# Mutating a minibinder against a Paenibacillus DUF2384 protein

The target is the DUF2384 domain-containing protein from Paenibacillus sp. N3.4.

Target sequence: MLSYISPELISNKTWNLLNFPSGVFLMNGVEVLAREYKESTWLNYLNYCKIRILSLTNESRNCLDDLEIDTEIKIVLIVRFQSYAREWLHKKVPALDEQKPMELLATESGTKAVKEALLRIPD

Starting minibinder: MKLTLEELKEKAKEFLEVLEEYLKNEERLYEEIKEYKEEVKEIKTLLEAKAFIKYIFYKFHPGPPSPNPKLNEKLEEMSEIVKEIKEELKEQ

This is the structural model for those sequences.
Amino acid sequence: MLSYISPELISNKTWNLLNFPSGVFLMNGVEVLAREYKESTWLNYLNYCKIRILSLTNESRNCLDDLEIDTEIKIVLIVRFQSYAREWLHKKVPALDEQKPMELLATESGTKAVKEALLRIPD
Amino acid sequence: MKLTLEELKEKAKEFLEVLEEYLKNEERLYEEIKEYKEEVKEIKTLLEAKAFIKYIFYKFHPGPPSPNPKLNEKLEEMSEIVKEIKEELKEQ
């Protein structure tokens, strides 16, 4: 019965207060999401999005052309949201502690939080 | 309303069960949800429960409404709980 205990289950004890970094319960959503961000996960998803965007309409692909934000982020936004992407960028997002993604892109930490939020949106 | 330890753990469990149903095809997130369902069992204090709920809320509430009304209803409920937790902790 070697499959009855997986390494992932053994390592799942990271969430109790004894294993949390000091101040975790005081973290806001931006801090939580920025901490979870991994460049490799982003790049893997970005590569998928670069393929998927080719199957979208020209209207969707071009809906963010006038915005001065990073091209990688535009690609992922368009694949996740299509024409809704612009609205999402300017709305207060609960997971981002009611902050606007567009404003968060002004900092490195805010950018990581926005990227992680995009990785966590259900299809 | 101030929830007890047991009520907070039940709310966290209910949230995770709804998320599990909705995200079963999202392998990365589904595995995280399974881990969190086990971790809720280890919560022993009110402070741990509040921290846990805020943590999973931020990780699973990306903002846009879902087409599923059951998920949207649970997300709204959890938003109110997190709002009260933040007020109790005097968060900025």

Every structure and binding outcome here is a computed prediction, and none has been measured.

## 1. F57L

Q: The starting design is the first parent. What happens when F57L puts leucine in place of a phenylalanine in its helix 3?

A: Predicted binding is weaker. Binder Phe57 rests against target Pro94, whereas the leucine candidate cannot be placed reliably on the target. Aromatic faces stack well on proline rings, which may be what leucine fails to replace. Phe57 stays.

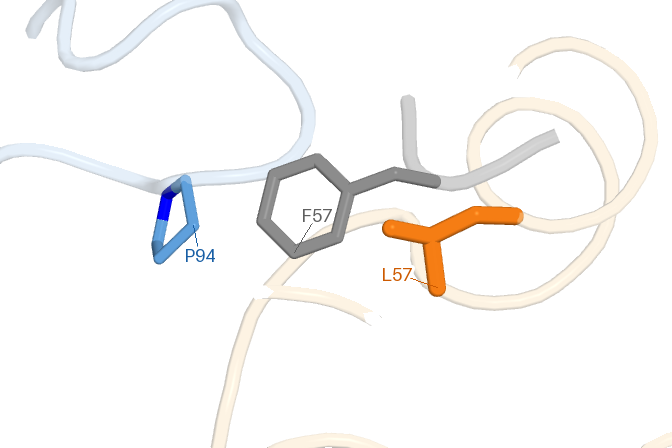
F57L beside target Pro94, with the old side chain in gray, the new one in orange and the target in blue. The close-ups each come from a single predicted structure, whose polar contacts are dashed; the description keeps to bonds found in a majority of the models.

## 2. K54E

Q: How does K54E, a charge reversal in binder helix 3, fare?

A: It is predicted to be deleterious. Binder Lys54 hydrogen-bonds to the backbone of target Phe25, and with glutamate the binding mode becomes uncertain. Lysine can donate a hydrogen bond to a carbonyl and a carboxylate cannot, a plausible reason for the loss. The parent keeps Lys54.

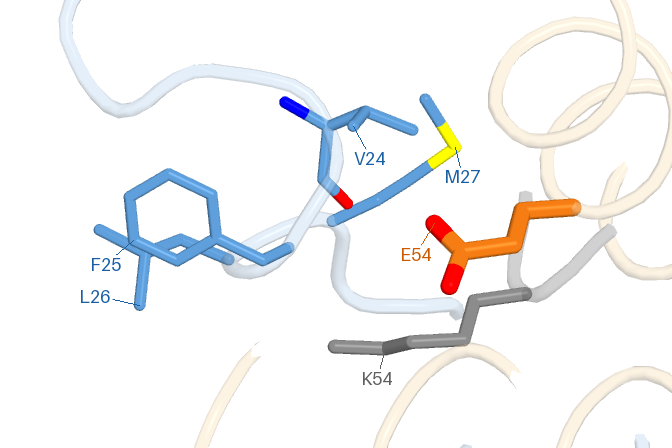
K54E with target Val24, Phe25, Leu26 and Met27.

## 3. Y36R

Q: What does Y36R do in binder helix 2?

A: It is predicted to be neutral. Binder Tyr36 only grazes target Trp15, while arginine lies against it, as cations often do with aromatic rings. The binder also shifts, adding some packing but losing the salt bridge from its Glu32 to target Arg120. These changes may cancel, and the mutation is not kept.

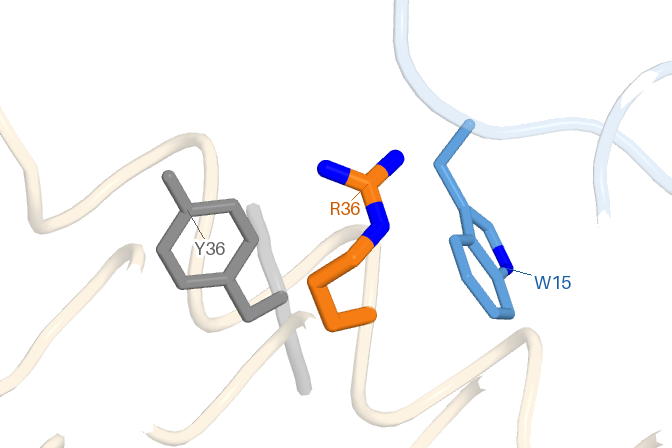
Y36R next to target Trp15.

## 4. P64V

Q: P64V puts valine in the binder loop after helix 3. Which way does computed binding move?

A: It goes up. Binder Pro64 contacts target Phe81, and valine reaches both Phe81 and Ile121, suggesting that its branched side chain covers this hydrophobic patch better. Elsewhere, binder Lys50 gains contact with target Phe25, though binder His61 loses a backbone hydrogen bond to target Ala95. This candidate becomes the parent.

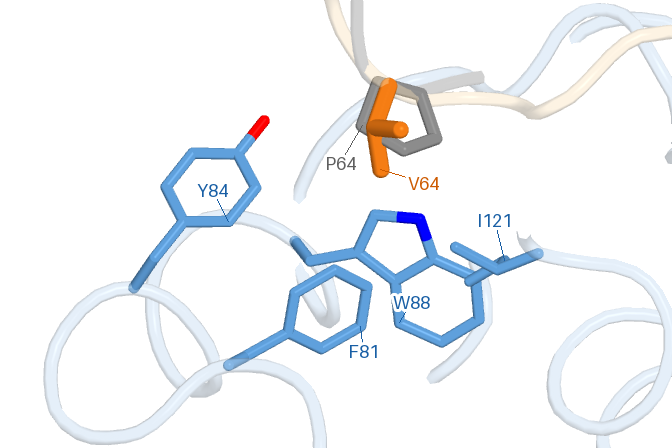
P64V among target Phe81, Tyr84, Trp88 and Ile121.

## 5. K50L

Q: What follows when K50L makes a position in binder helix 3 hydrophobic?

A: The result is a predicted loss. Binder Lys50 lies against target Phe25, but leucine finds no lasting partner, and binder Ile85 and Leu89 lose touch with that ring too. Lysine's longer, flexible chain may reach where leucine cannot, so added hydrophobicity need not add packing. Lys50 stays.

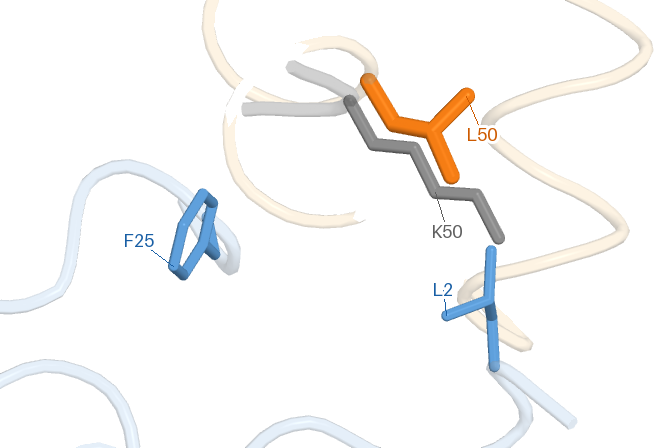
K50L with target Leu2 and Phe25.

## 6. E35K

Q: E35K reverses a charge in binder helix 2. What is the effect?

A: Computed binding goes down sharply. Binder Glu35 only brushes target Lys13 and Thr14, and lysine makes no stable contact, so the contacts do not explain so large a drop. Repulsion from target Lys13 is one possibility. The candidate is discarded.

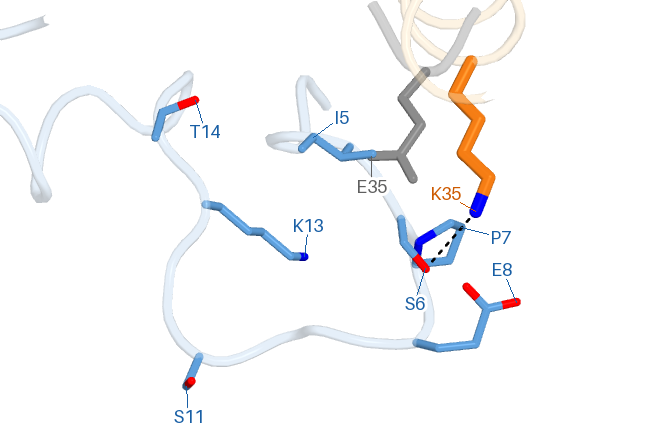
E35K with nearby target residues, including Glu8, Lys13 and Thr14.

## 7. H61V

Q: How does the binder respond to H61V, in the loop after helix 3?

A: Predicted binding is much weaker. Binder His61 sits against target Pro94 and Ala95, and the valine candidate yields no dependable complex. Valine lacks the flat ring and branches close to the backbone, either of which might disturb the loop's fit. His61 is retained.

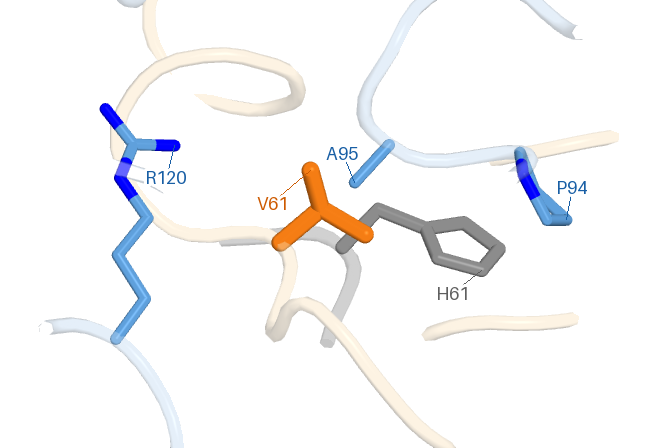
H61V near target Pro94, Ala95 and Arg120.

## 8. Y58R

Q: Y58R exchanges an aromatic ring for a positive charge in binder helix 3. How does it compare with the parent?

A: It is predicted to be strongly deleterious. Binder Tyr58 covers target Asn28, Gly29, Val32, Ala95 and Asp97, hydrogen-bonding to the last. Arginine forms a salt bridge with Asp97 and a backbone hydrogen bond with Ala95, but leaves the other three as the binder shifts. The charge pair apparently cannot make up for the ring's broad packing. Tyr58 stays.

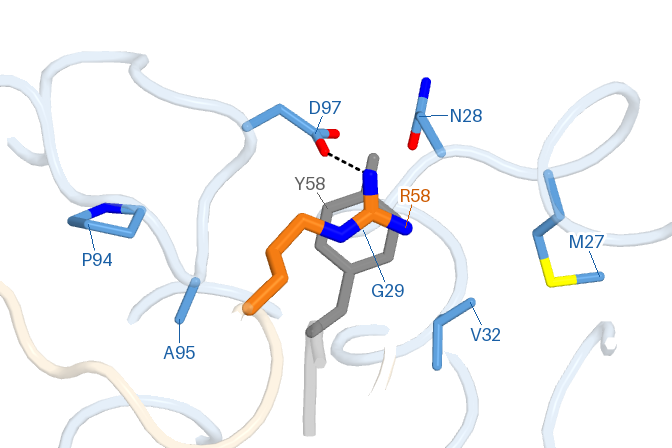
Y58R among target Asn28, Gly29, Val32, Ala95 and Asp97.

## 9. F60V

Q: What comes of F60V, a smaller side chain at the end of binder helix 3?

A: A large predicted loss follows. Binder Phe60 makes only glancing contact with target Arg120, yet with valine the binder has no reliable placement. Direct contacts do not account for this; the ring may instead support the binder's own structure where helix turns into loop. The parent is unchanged.

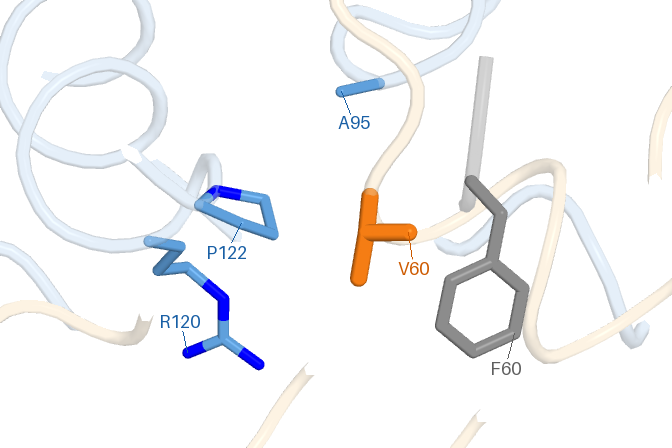
F60V with target Ala95, Arg120 and Pro122.

## 10. P62F

Q: P62F brings an aromatic ring into the binder loop after helix 3. What happens?

A: Computed binding goes up sharply. In the parent, binder Pro62 touches target Pro122. Phenylalanine instead nestles among target Leu33, Ala95, Ala117, Arg120 and Ile121, and its backbone hydrogen-bonds to target Trp88. Binder His61 regains its backbone bond with target Ala95, and binder Pro65 meets target Tyr84.

The ring seems to fill a largely hydrophobic pocket and seat the loop, outweighing the lost hydrogen bond from binder Tyr58 to target Asp97. The new parent carries P62F/P64V.

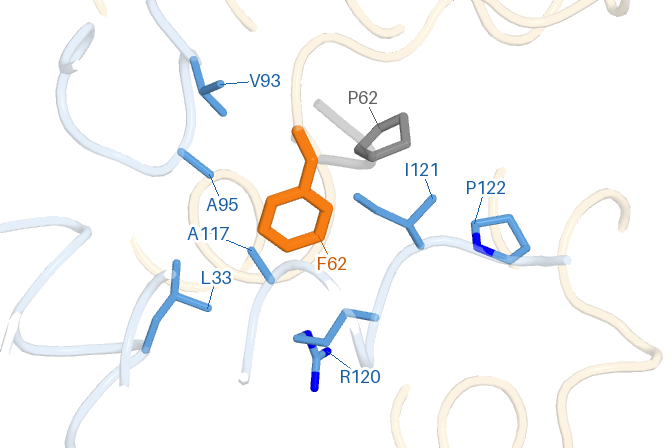
P62F with target Leu33, Ala95, Ala117, Arg120, Ile121 and Pro122.

## 11. K59W

Q: What does K59W, a bulky aromatic in binder helix 3, do to predicted binding?

A: It is predicted to be highly deleterious. Binder Lys59 forms a salt bridge with target Glu36, and its backbone hydrogen-bonds to target Arg120. Tryptophan contacts target Val32, Leu33 and Arg120 but makes neither polar link. The binder shifts, and its Phe57 leaves target Pro94. Both lost charge and added bulk may contribute. Lys59 stays.

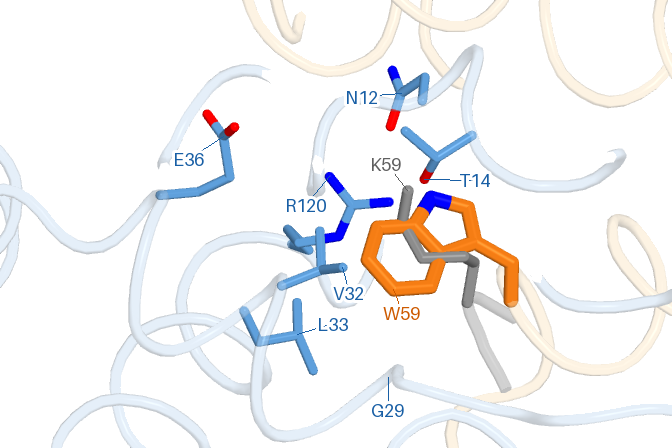
K59W beside target Val32, Leu33, Glu36 and Arg120.

## 12. E91K

Q: How does the charge reversal E91K, in binder helix 4, turn out?

A: Computed binding is about the same. Neither glutamate nor lysine makes a persistent target contact from this position near the binder's C-terminus, which probably explains the indifference to charge. The parent keeps Glu91.

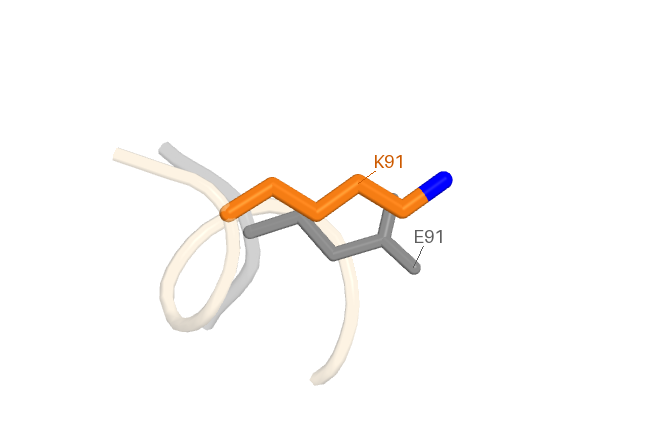
E91K, with no target residue close enough to be drawn.

## 13. R28H

Q: R28H places histidine early in binder helix 2. What is the outcome?

A: The mutation is predicted to be neutral. Binder Arg28 forms a salt bridge with target Glu116 but also lies near the positive target Arg120. Histidine engages neither, so an attraction and a repulsion may disappear together. It is not carried forward.

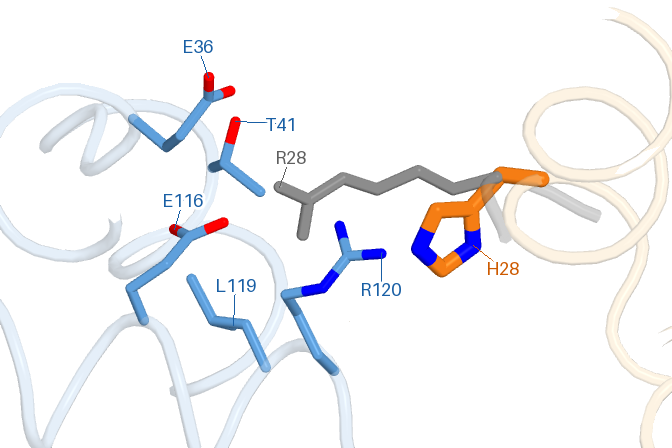
R28H with target Glu116, Leu119 and Arg120.

## 14. Y55I

Q: What happens when Y55I replaces a ring in binder helix 3 with a branched side chain?

A: Predicted binding hardly changes. Binder Tyr55 touches target Thr14, Trp15, Val24 and Val32, and isoleucine holds none of these contacts. Neighbours may compensate, since binder Glu39 picks up target Thr14 and binder Lys59 picks up target Val32. A well-connected residue can evidently be replaceable, although the parent keeps Tyr55.

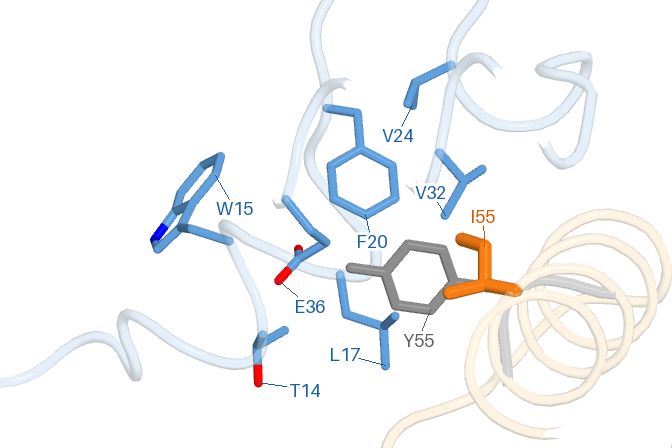
Y55I among target Thr14, Trp15, Val24 and Val32.

## 15. L89E

Q: L89E puts an acid in place of a leucine in binder helix 4. How does it fare?

A: It brings a predicted gain. Binder Leu89 rests on target Phe25, while glutamate has no regular contact with the target, so the contacts leave the gain unexplained. A polar side chain may simply suit this end of the helix. The parent now carries P62F/P64V/L89E.

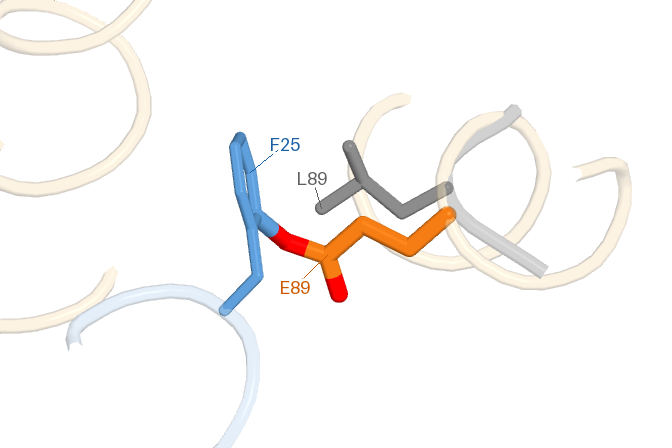
L89E with target Phe25.

## 16. V64E

Q: What does V64E, an acid in the binder loop after helix 3, do?

A: Predicted binding is far weaker. Binder Val64 spans target Phe81 and Ile121, and glutamate keeps only Phe81. Nearby, binder Phe62 loses target Leu33 and its backbone bond to target Trp88, while binder His61 loses its bond to target Ala95. A charge on this hydrophobic patch probably unsettles the loop. Val64 stays.

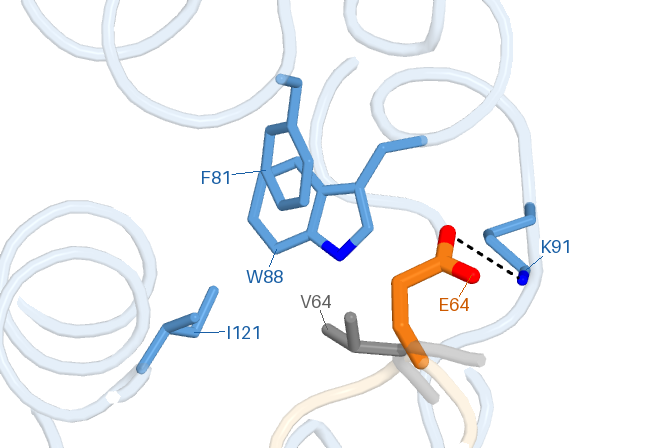
V64E near target Phe81, Trp88, Lys91 and Ile121.

## 17. E26R

Q: E26R reverses a charge in the loop between binder helices 1 and 2. What results?

A: There is a large predicted loss. Binder Glu26 lies against target Pro122, close to the negative target Asp123. Arginine removes that repulsion but only skims Asp123. Binder positions 22, 23 and 26 all lose Pro122, while binder Val18 and Tyr22 meet target Tyr48. This rearrangement may cost more than the charge match offers. Glu26 is retained.

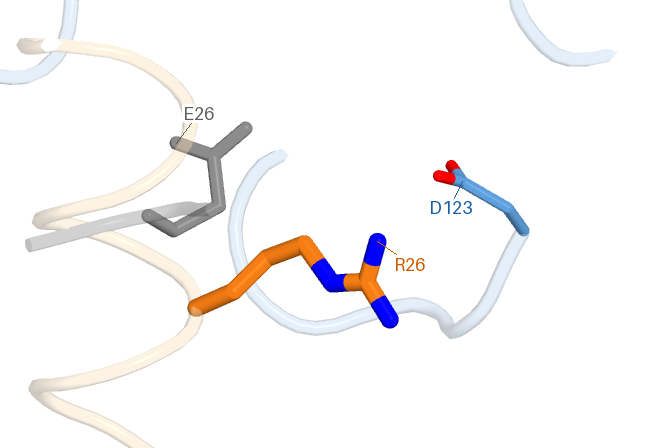
E26R near target Asp123, with the old binder laid onto the new pose.

## 18. K59E

Q: How does computed binding respond to K59E in binder helix 3?

A: It goes down steeply. Binder Lys59 pairs with target Glu36, and the glutamate candidate has no trustworthy bound arrangement. An acid might attract target Arg120, but it would also face Glu36. Since tryptophan fails here too, the salt bridge looks important. The parent keeps Lys59.

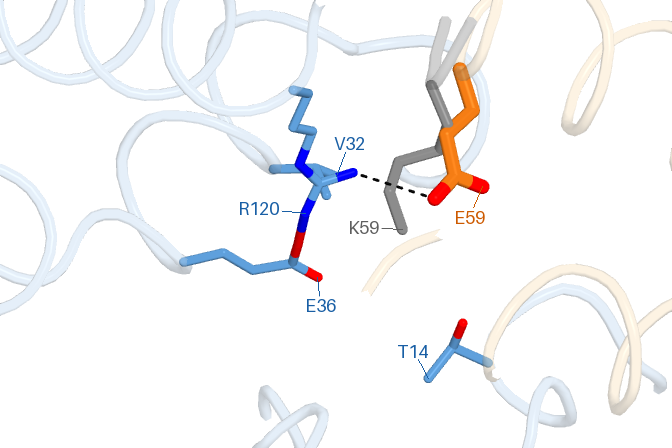
K59E with target Thr14, Val32, Glu36 and Arg120.

## 19. E39W

Q: What is the effect of E39W, a large ring in binder helix 2?

A: It is predicted to be neutral. Binder Glu39 touches target Lys13 and Trp15 and hydrogen-bonds to the latter. Tryptophan keeps both contacts and adds target Thr14 but gives up the hydrogen bond, apparently an even trade. The mutation is not kept.

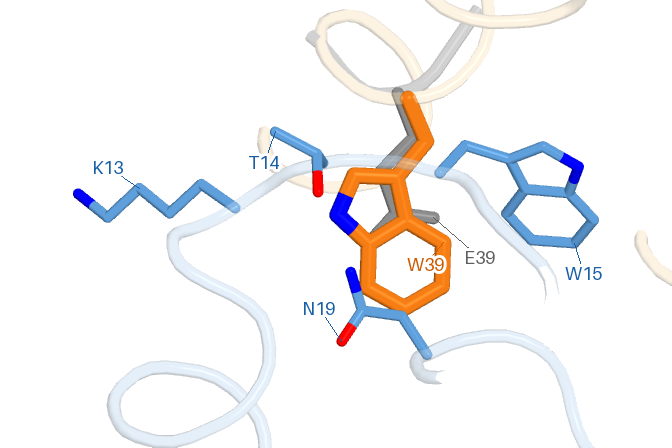
E39W beside target Lys13, Thr14, Trp15 and Asn19.

## The resulting design

The best design is P62F/P64V/L89E. Its predicted binding is much stronger than that of the start, and its interface is modelled with confidence.

Final sequence: MKLTLEELKEKAKEFLEVLEEYLKNEERLYEEIKEYKEEVKEIKTLLEAKAFIKYIFYKFHFGVPSPNPKLNEKLEEMSEIVKEIKEEEKEQ

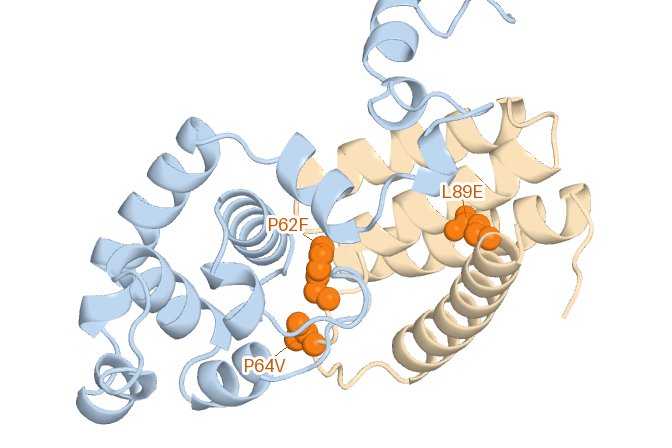
The whole final complex, with the target in pale blue, the binder in pale orange and the side chains of P62F/P64V/L89E as orange spheres.

## What this target wants from a binder

The predictions favor hydrophobic side chains in the binder loop after helix 3: phenylalanine at 62 for the pocket around target Leu33, Ala117 and Ile121, and valine at 64 for target Phe81 and Ile121. They also favor rings at binder 57 and 61 against target Pro94, tyrosine at 58 across target Asn28, Gly29 and Val32, and lysine at 59 opposite target Glu36. Near target Phe25, lysines at binder 50 and 54 do better than the replacements tried, and glutamate is preferred to leucine at binder 89.

The predictions argue against acids at binder 54, 59 and 64, against tryptophan at 59, and against trading packing for an apparent charge match at 26 or 58. They favor keeping binder Glu35 and Phe60 despite their slight contacts. Binder positions 28, 36, 39, 55 and 91 each tolerate the one substitution tried, with no predicted gain.